The target is NADH-quinone oxidoreductase subunit C from Candidatus Micrarchaeota.

Target sequence: MEAPAKPEVIRDMAEKLKDTHRLMAISGIDEGGSITLCYHFWSISSNEIMNLRVKLGKSNIRTISDIIPNALYYEREIHDLLGVEFGGAKLHPLLVPKGYKKYPLRKALEGKKLSP

Starting minibinder: SKAKEAKKKAMKKVEEILEIMRKNGASELMLDIIRHLAKLILASAKDEEDAEAFKEFMKALKAEANKLLAANGMAPYEDDDDDYYYFYLYASKN

Here is the predicted structure of the unmutated complex.
Amino acid sequence: MEAPAKPEVIRDMAEKLKDTHRLMAISGIDEGGSITLCYHFWSISSNEIMNLRVKLGKSNIRTISDIIPNALYYEREIHDLLGVEFGGAKLHPLLVPKGYKKYPLRKALEGKKLSP
Amino acid sequence: SKAKEAKKKAMKKVEEILEIMRKNGASELMLDIIRHLAKLILASAKDEEDAEAFKEFMKALKAEANKLLAANGMAPYEDDDDDYYYFYLYASKN
């Protein structure tokens, strides 16, 4: 099943699913004015798929990596590719050159499109 | 309140569809998850955008039920979307 969900319910859904489902992926698409995430959950016992489609009004959402640890890898990918901020996740910039105190790639993605 | 009554009607509709799905082979695990999601959407509903989100959820739920009905050689069930338009009225007026 593919179902819509609001960003504010994603953590409760992760708590509900964590013991019965595996998080297989988080995908994202830029729909021309907003980003939509899809959380792909798979139940091994019932061989059933629950896809949660989450439209972001602002490009942010709470992390679920403290509930489902492997979510962090998918959240990191989405952050790096689409600029989505995952609240409560600590994304350390391992590729930032030595001596940087900022996250220039993240700031460049968000702030390089600086308004006139 | 009319918003509270609209949410009760919406949840009653969800339970009717879940029962169709159960009778047509949906796992109890899947039904429990869908029920939980429905309750979360309704509990977090504050405005017209939230009512639209629930409408989209109901369309997805009906589509899933109709897949199960078709797989069992059954006619699709009646599609009635009007009951949740009253969701606008749950918004806090205070």
């Amino acid at each position: 099943m593919e179902a819509p969900a609001k960003p504010e319910v994603i953590r409760d859904m992760a708590e509900k699913l964590k013991d019965t489902h595996r998080l297989m992926a988080i995908s994202g698409i830029d729909e021309g004015g907003s980003i939509t995430l899809c959380y792909h959950f798979w139940s091994i016992s019932s061989n059933e798929i629950m896809n949660l489609r989450v439209k972001l009004g602002k490009s942010n959402i709470r992390t679920i990596s403290d509930i489902i640890p492997n979510a962090l890898y998918y959240e990191r990918e989405i952050h790096d590719l689409l600029g989505v901020e995952f609240g409560g996740a600590k994304l350390h910039p391992l590729l930032v050159p030595k001596g940087y105190k900022k996250y220039p790639l993240r700031k460049a993605l968000e702030g390089k499109k600086l308004s006139p | 309140s009319k918003a509270k009554e609209a949410k009760k009607k919406a949840m009653k509709k969800v339970e009717e569809i879940l029962e169709i799905m159960r009778k047509n082979g949906a796992s109890e695990l899947m039904l429990d998850i869908i029920r939980h999601l429905a309750k979360l959407i309704l509990a977090s509903a504050k405005d017209e955008e939230d009512a639209e989100a629930f409408k989209e959820f109901m369309k997805a739920l009906k589509a899933e039920a109709n897949k199960l009905l078709a797989a069992n050689g059954m006619a699709p069930y009646e599609d009635d979307d009007d009951d949740y338009y009253y969701f606008y009225l749950y918004a806090s007026k205070n």

All the structures and binding outcomes here come from computation, and none has been measured.

The first mutant makes two swaps in the binder, H36D and F57W. H36 hydrogen-bonds to target D12 and rests against K16, while F57 only grazes target A3 and P4. The pair is predicted to be very harmful, and the model cannot place the binder reliably. An aspartate may be repelled by D12, though the bulkier tryptophan could also be responsible.

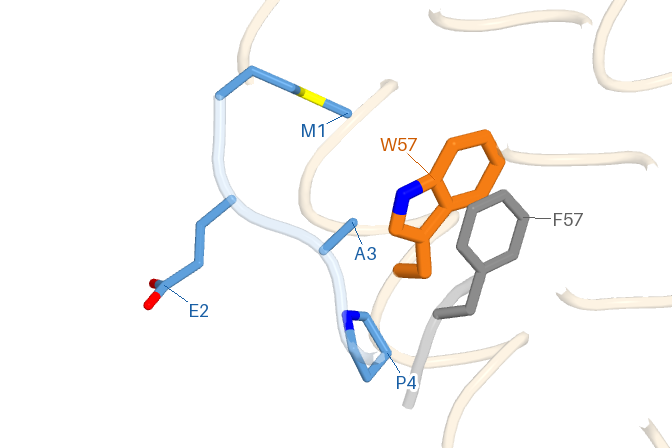
F57W beside target M1, E2, A3 and P4, with the old side chain gray, the new one orange and the target's residues blue. Throughout, dashed lines are the polar contacts of just the one model drawn; the text counts only contacts that most of the models share.

Next come S27R, F57V and E64I. Binder S27 hydrogen-bonds to target E48 from a loop, and E64, on the third helix with F57, lies against target M1. This mutant falls far behind in the prediction, with no dependable binding mode. Arginine might seem a natural partner for E48, but it may not fit where a small serine does.

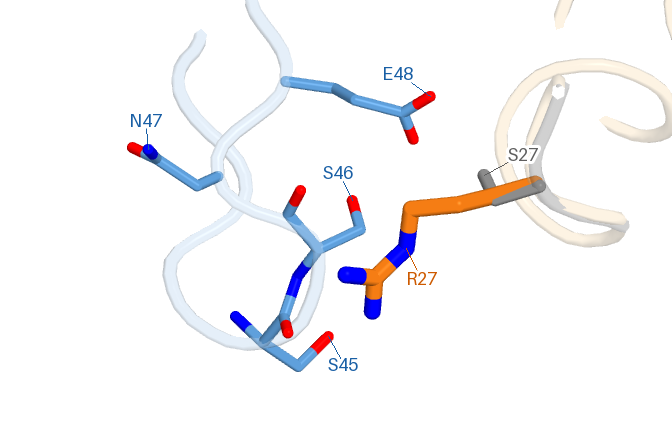
S27R laid onto the earlier pose, near target S45, S46, N47 and E48.

D32W and L40N both sit on the binder's second helix, where D32 forms a salt bridge with target K16 and L40 covers V9, D12 and M13. Together they are predicted to be harmful. W32 lies on M13 and K16 without the charge pairing, and N40 keeps only V9. The binder picks up some packing elsewhere but loses its hold on target E48 and H21. Giving up both a salt bridge and nonpolar cover probably outweighs the gains.

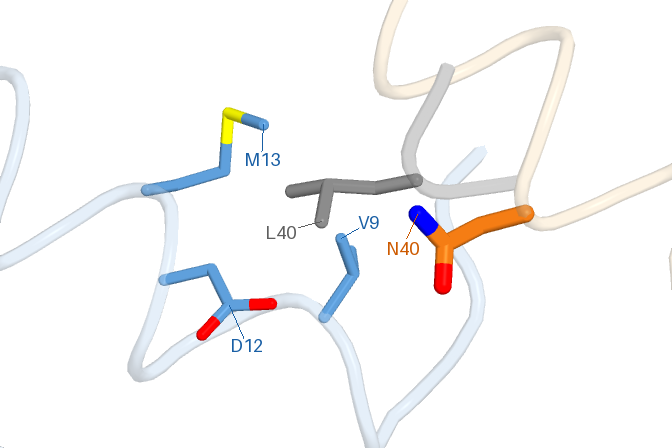
L40N with target V9, D12 and M13.

Another mutant combines M30L, H36E and L37F. Binder M30 touches target E48, H36 meets D12 and K16, and L37 sits on M13. It comes out behind in the prediction. L30 still touches E48, E36 trades the D12 hydrogen bond for a salt bridge with K16, and F37 reaches A3, L17, M50 and L52 as well as M13. These richer contacts don't explain the loss, although an acid near D12 is again a suspect.

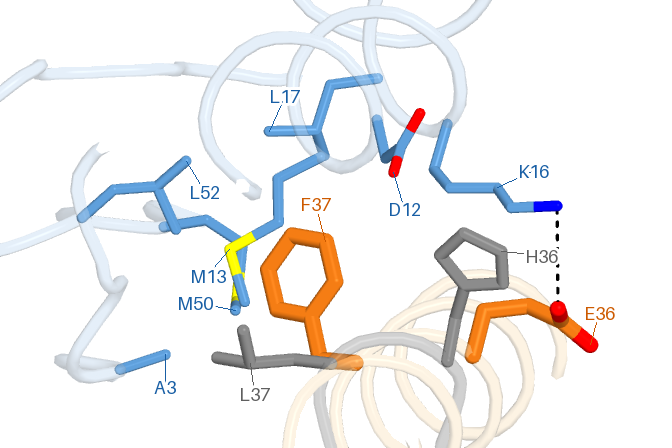
L37F and H36E among target A3, D12, M13, K16, L17, M50 and L52.

I34W and L40M alter the binder residues that rest on target M1 and on the V9, D12 and M13 patch, respectively. The prediction puts this mutant far behind. W34 adds target A3 and binder A60 now meets P4, but M40 no longer reaches M13. Leucine's branched shape may suit that patch better, or the tryptophan may crowd the interface.

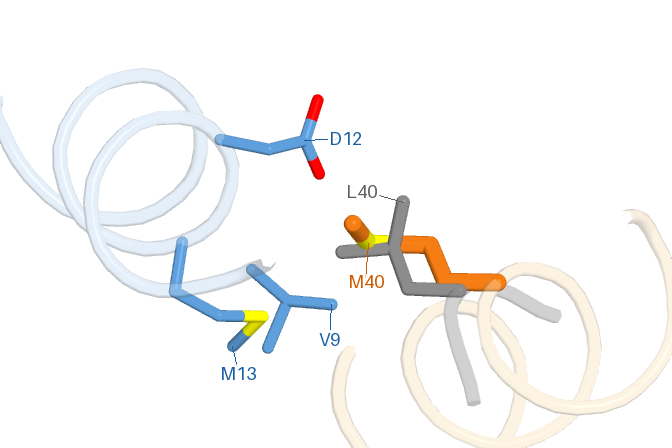
L40M against target V9, D12 and M13.

Now take L29I, A53K and E64R. Binder L29 sits against target T20 and H21, A53 against K6, and E64 against M1. The combination is predicted to be severely harmful, leaving no trustworthy model of the complex. One plausible cause is the added positive charge, particularly a lysine right beside the target's K6.

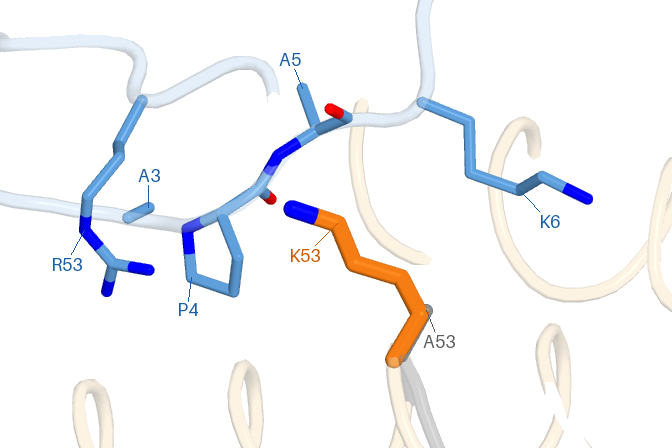
A53K laid onto the earlier pose, near target A3, P4, A5, K6 and R53.

A53L and E64Y revisit the binder positions facing target K6 and M1. This mutant comes out ahead in the prediction and becomes the parent sequence. L53 reaches P4 as well as K6, and Y64 stays on M1. Leucine probably fills space that alanine left open, and a ring should suit methionine better than a carboxylate does, but their contributions can't be separated.

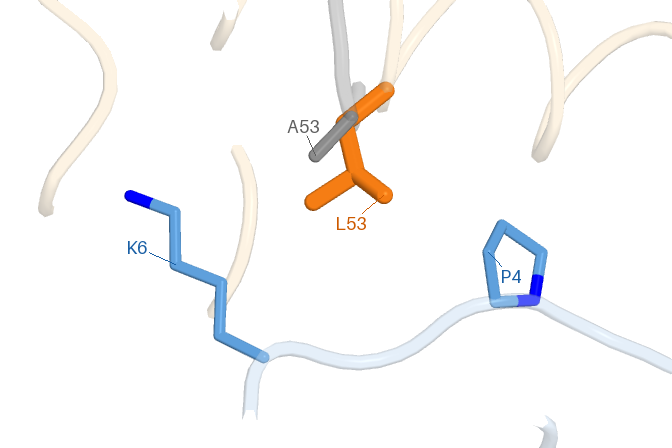
A53L beside target P4 and K6.

On that parent sequence come L29G, L40K and F57L. Binder L29 covers target T20 and H21, L40 covers V9, D12 and M13, and F57 now rests on P4. The swaps are predicted to do a great deal of harm. The binder shifts, G29 has no lasting contact, K40 just brushes D12, and binder I33 loses target M50, although L57 keeps P4. Stripping nonpolar packing from both ends of the second helix likely loosens it.

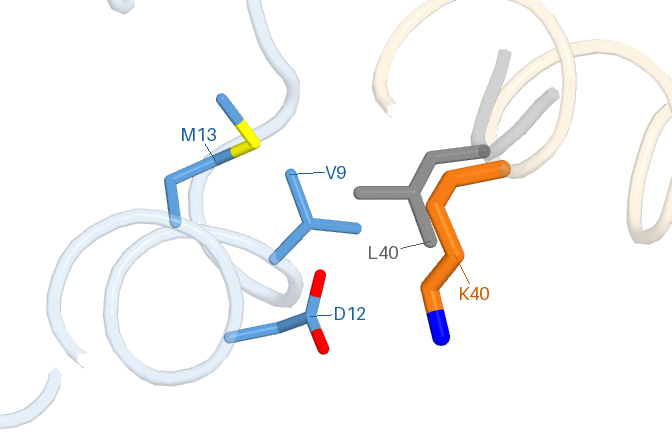
L40K with target V9, D12 and M13.

L29H and L61F change the binder leucines that touch target T20 and H21, and target M1, respectively. They are predicted to be harmless but no improvement, so the parent sequence stays. H29 keeps T20 and hydrogen-bonds to S43 and S46, while F61 remains on M1. Binder M30 takes over target M50 from I33, and F57 gains M1. It looks like an even exchange of contacts.

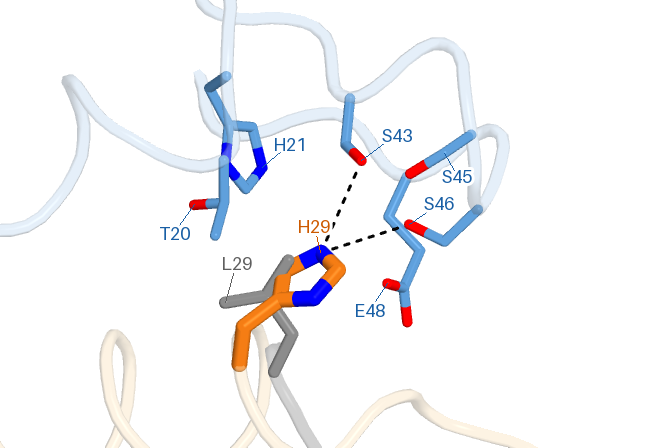
L29H near target T20, H21, S43, S45, S46 and E48.

With H36L and Y64D, the binder replaces the histidine at target D12 and K16 and the tyrosine on M1. This mutant trails by a wide margin in the prediction. The binder docks differently, with L36 making no stable contact and D64 moving to target I44 and a salt bridge with R22. A short acid probably offers M1 too little surface, and the new salt bridge comes at the expense of the original fit.

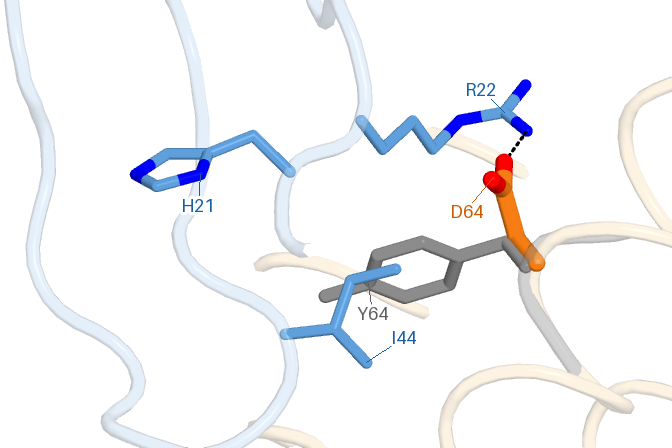
Y64D with the old binder laid onto the new pose, near target H21, R22 and I44.

G25A, D50G and E56R follow. Binder G25 skims target E48, D50 forms a salt bridge with K6, and E56 lies on P4. The set is predicted to be very harmful, and no convincing complex emerges. Removing K6's charge partner while adding an arginine nearby is a likely problem, and glycine may also weaken the third helix.

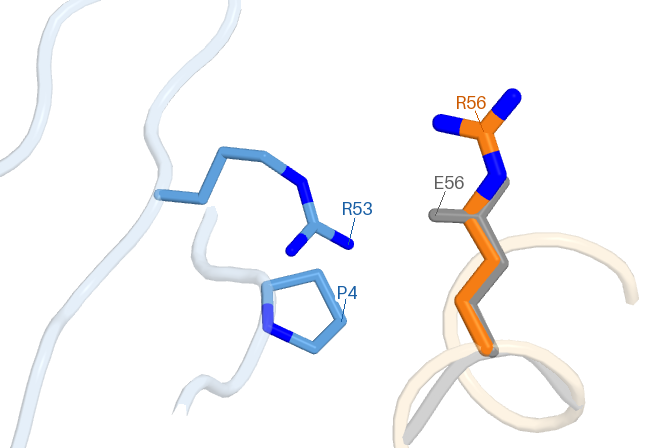
E56R laid onto the earlier pose, near target P4 and R53.

The next mutant carries H36Y and S44T. Binder H36 contacts target D12 and K16, and S44 hydrogen-bonds to K6. These swaps are predicted to be helpful and are carried forward. Y36 gives up the hydrogen bond to D12 but lies across D12, M13 and K16. T44 has a backbone hydrogen bond with K6, and binder D50 now also packs against that lysine. The larger ring may gain more by covering the target helix than it loses in polar bonding, though T44 could share the credit.

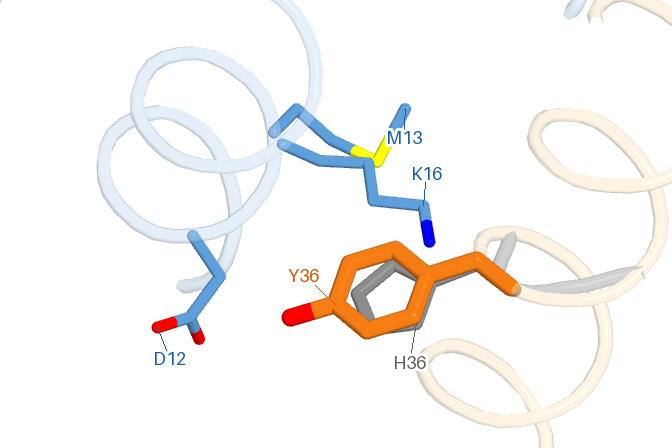
H36Y over target D12, M13 and K16.

Y36F, I41L and M74K are then made together. Binder Y36 spans target D12, M13 and K16, I41 hardly reaches P4, and M74 sits in a loop with no consistent target contact. The mutant comes out ahead in the prediction, and all three swaps join the parent sequence. F36 keeps the same partners, suggesting the hydroxyl is dispensable. L41 packs against target K6, while K74 stays clear of the target. Binder K46 also gains a salt bridge with target E8, despite approaching the like-charged K6. Closer packing around K6 is a plausible source of the gain.

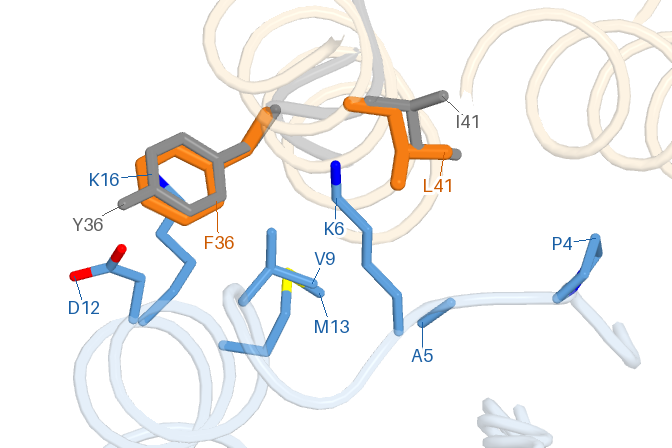
Y36F and I41L with target P4, A5, K6, V9, D12, M13 and K16.

Consider I33T, E56K and L61K. Binder I33 nestles among target L17, H21 and M50, E56 lightly touches P4, and L61 sits on M1. The prediction leaves this mutant far behind, without a credible docked structure. Threonine and lysine are probably too polar for the greasy sites at 33 and 61, and K56 adds positive charge to the helix that faces K6.

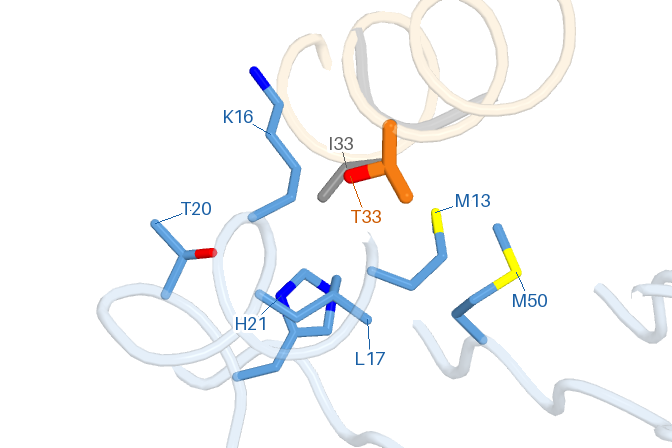
I33T laid onto the earlier pose, near target M13, K16, L17, T20, H21 and M50.

F36M and F57Y replace the binder rings lying on target D12, M13 and K16, and on target P4. They are predicted to be harmful. M36 loses M13, Y57 keeps P4, and the salt bridge from binder D32 to target K16 disappears. A flexible methionine may cover this surface less well, though the added hydroxyl at 57 could also carry a cost.

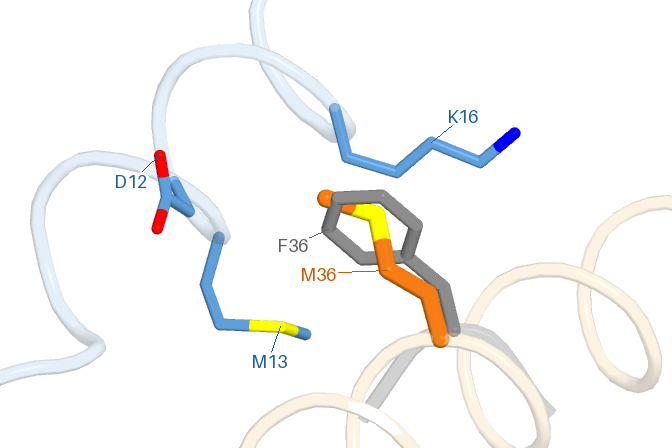
F36M beside target D12, M13 and K16.

L29I and F36L act on the binder residues at target T20 and H21, and at D12, M13 and K16. This pair is predicted to be harmless, finishing about level, and is not adopted. I29 keeps only T20, L36 keeps M13 and K16, and binder D32 again loses its salt bridge. So neither that bridge nor a ring at 36 seems essential, and holding on to M13 may matter more.

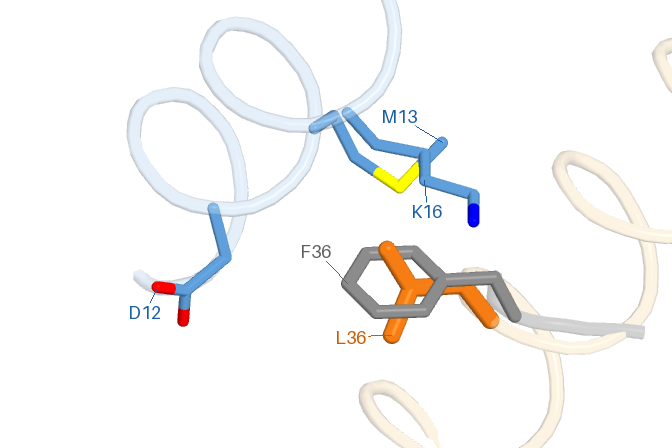
F36L with target D12, M13 and K16.

F36L is also paired with L61H, changing the binder's ring at target D12, M13 and K16 and its leucine on M1. The result is predicted to be very harmful, with the binder's placement left uncertain. Since F36L was tolerated alongside L29I, suspicion falls on H61. A polar side chain against M1 would fit the pattern, as the mutant with lysine here also lost heavily and the one with phenylalanine held level.

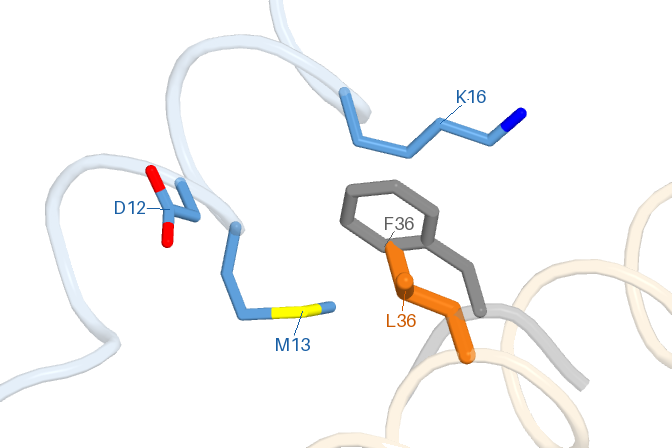
F36L near target D12, M13 and K16.

The best design overall carries H36F, I41L, S44T, A53L, E64Y and M74K. It comes out far ahead of the start in the prediction, with a confidently modelled interface.

Final sequence: SKAKEAKKKAMKKVEEILEIMRKNGASELMLDIIRFLAKLLLATAKDEEDAELFKEFMKALKAYANKLLAANGKAPYEDDDDDYYYFYLYASKN

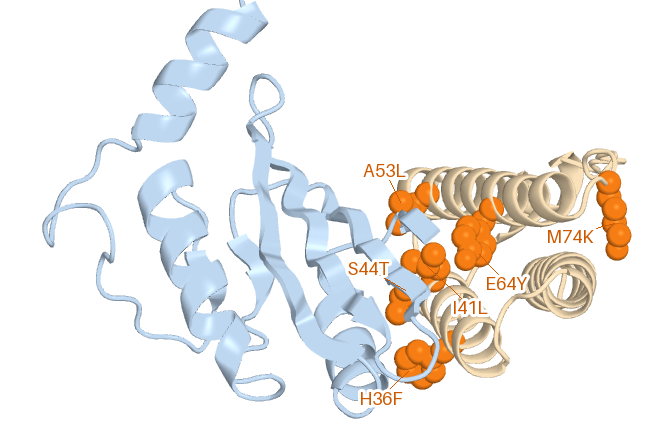
The whole final complex, with the target pale blue, the binder pale orange and the side chains that differ from the start as orange spheres.

For this target, the predictions favor a nonpolar face on the binder's second helix, though every swap was tested in company. That means I33 at target L17 and M50, L37 on M13, L40 over V9 and M13, and preferably a tyrosine or phenylalanine at 36 across D12, M13 and K16. Binder position 29 is more forgiving, accepting leucine, isoleucine or histidine against target T20.

They also favor hydrophobic cover for the target's N-terminal stretch, with binder I34, Y64 and leucine or phenylalanine at 61 on M1, and L53 and F57 on P4. Target K6 is best served by packing from binder L41 and L53, hydrogen bonding from T44 and a salt bridge from D50, while binder S27 hydrogen-bonds to target E48.

The predictions argue against acids at binder position 36, polar or charged residues at 33, 40 and 61, and positive charge at 53 or 56. Extra bulk at 34 or 37 adds contacts, but appears only in mutants predicted to bind less well.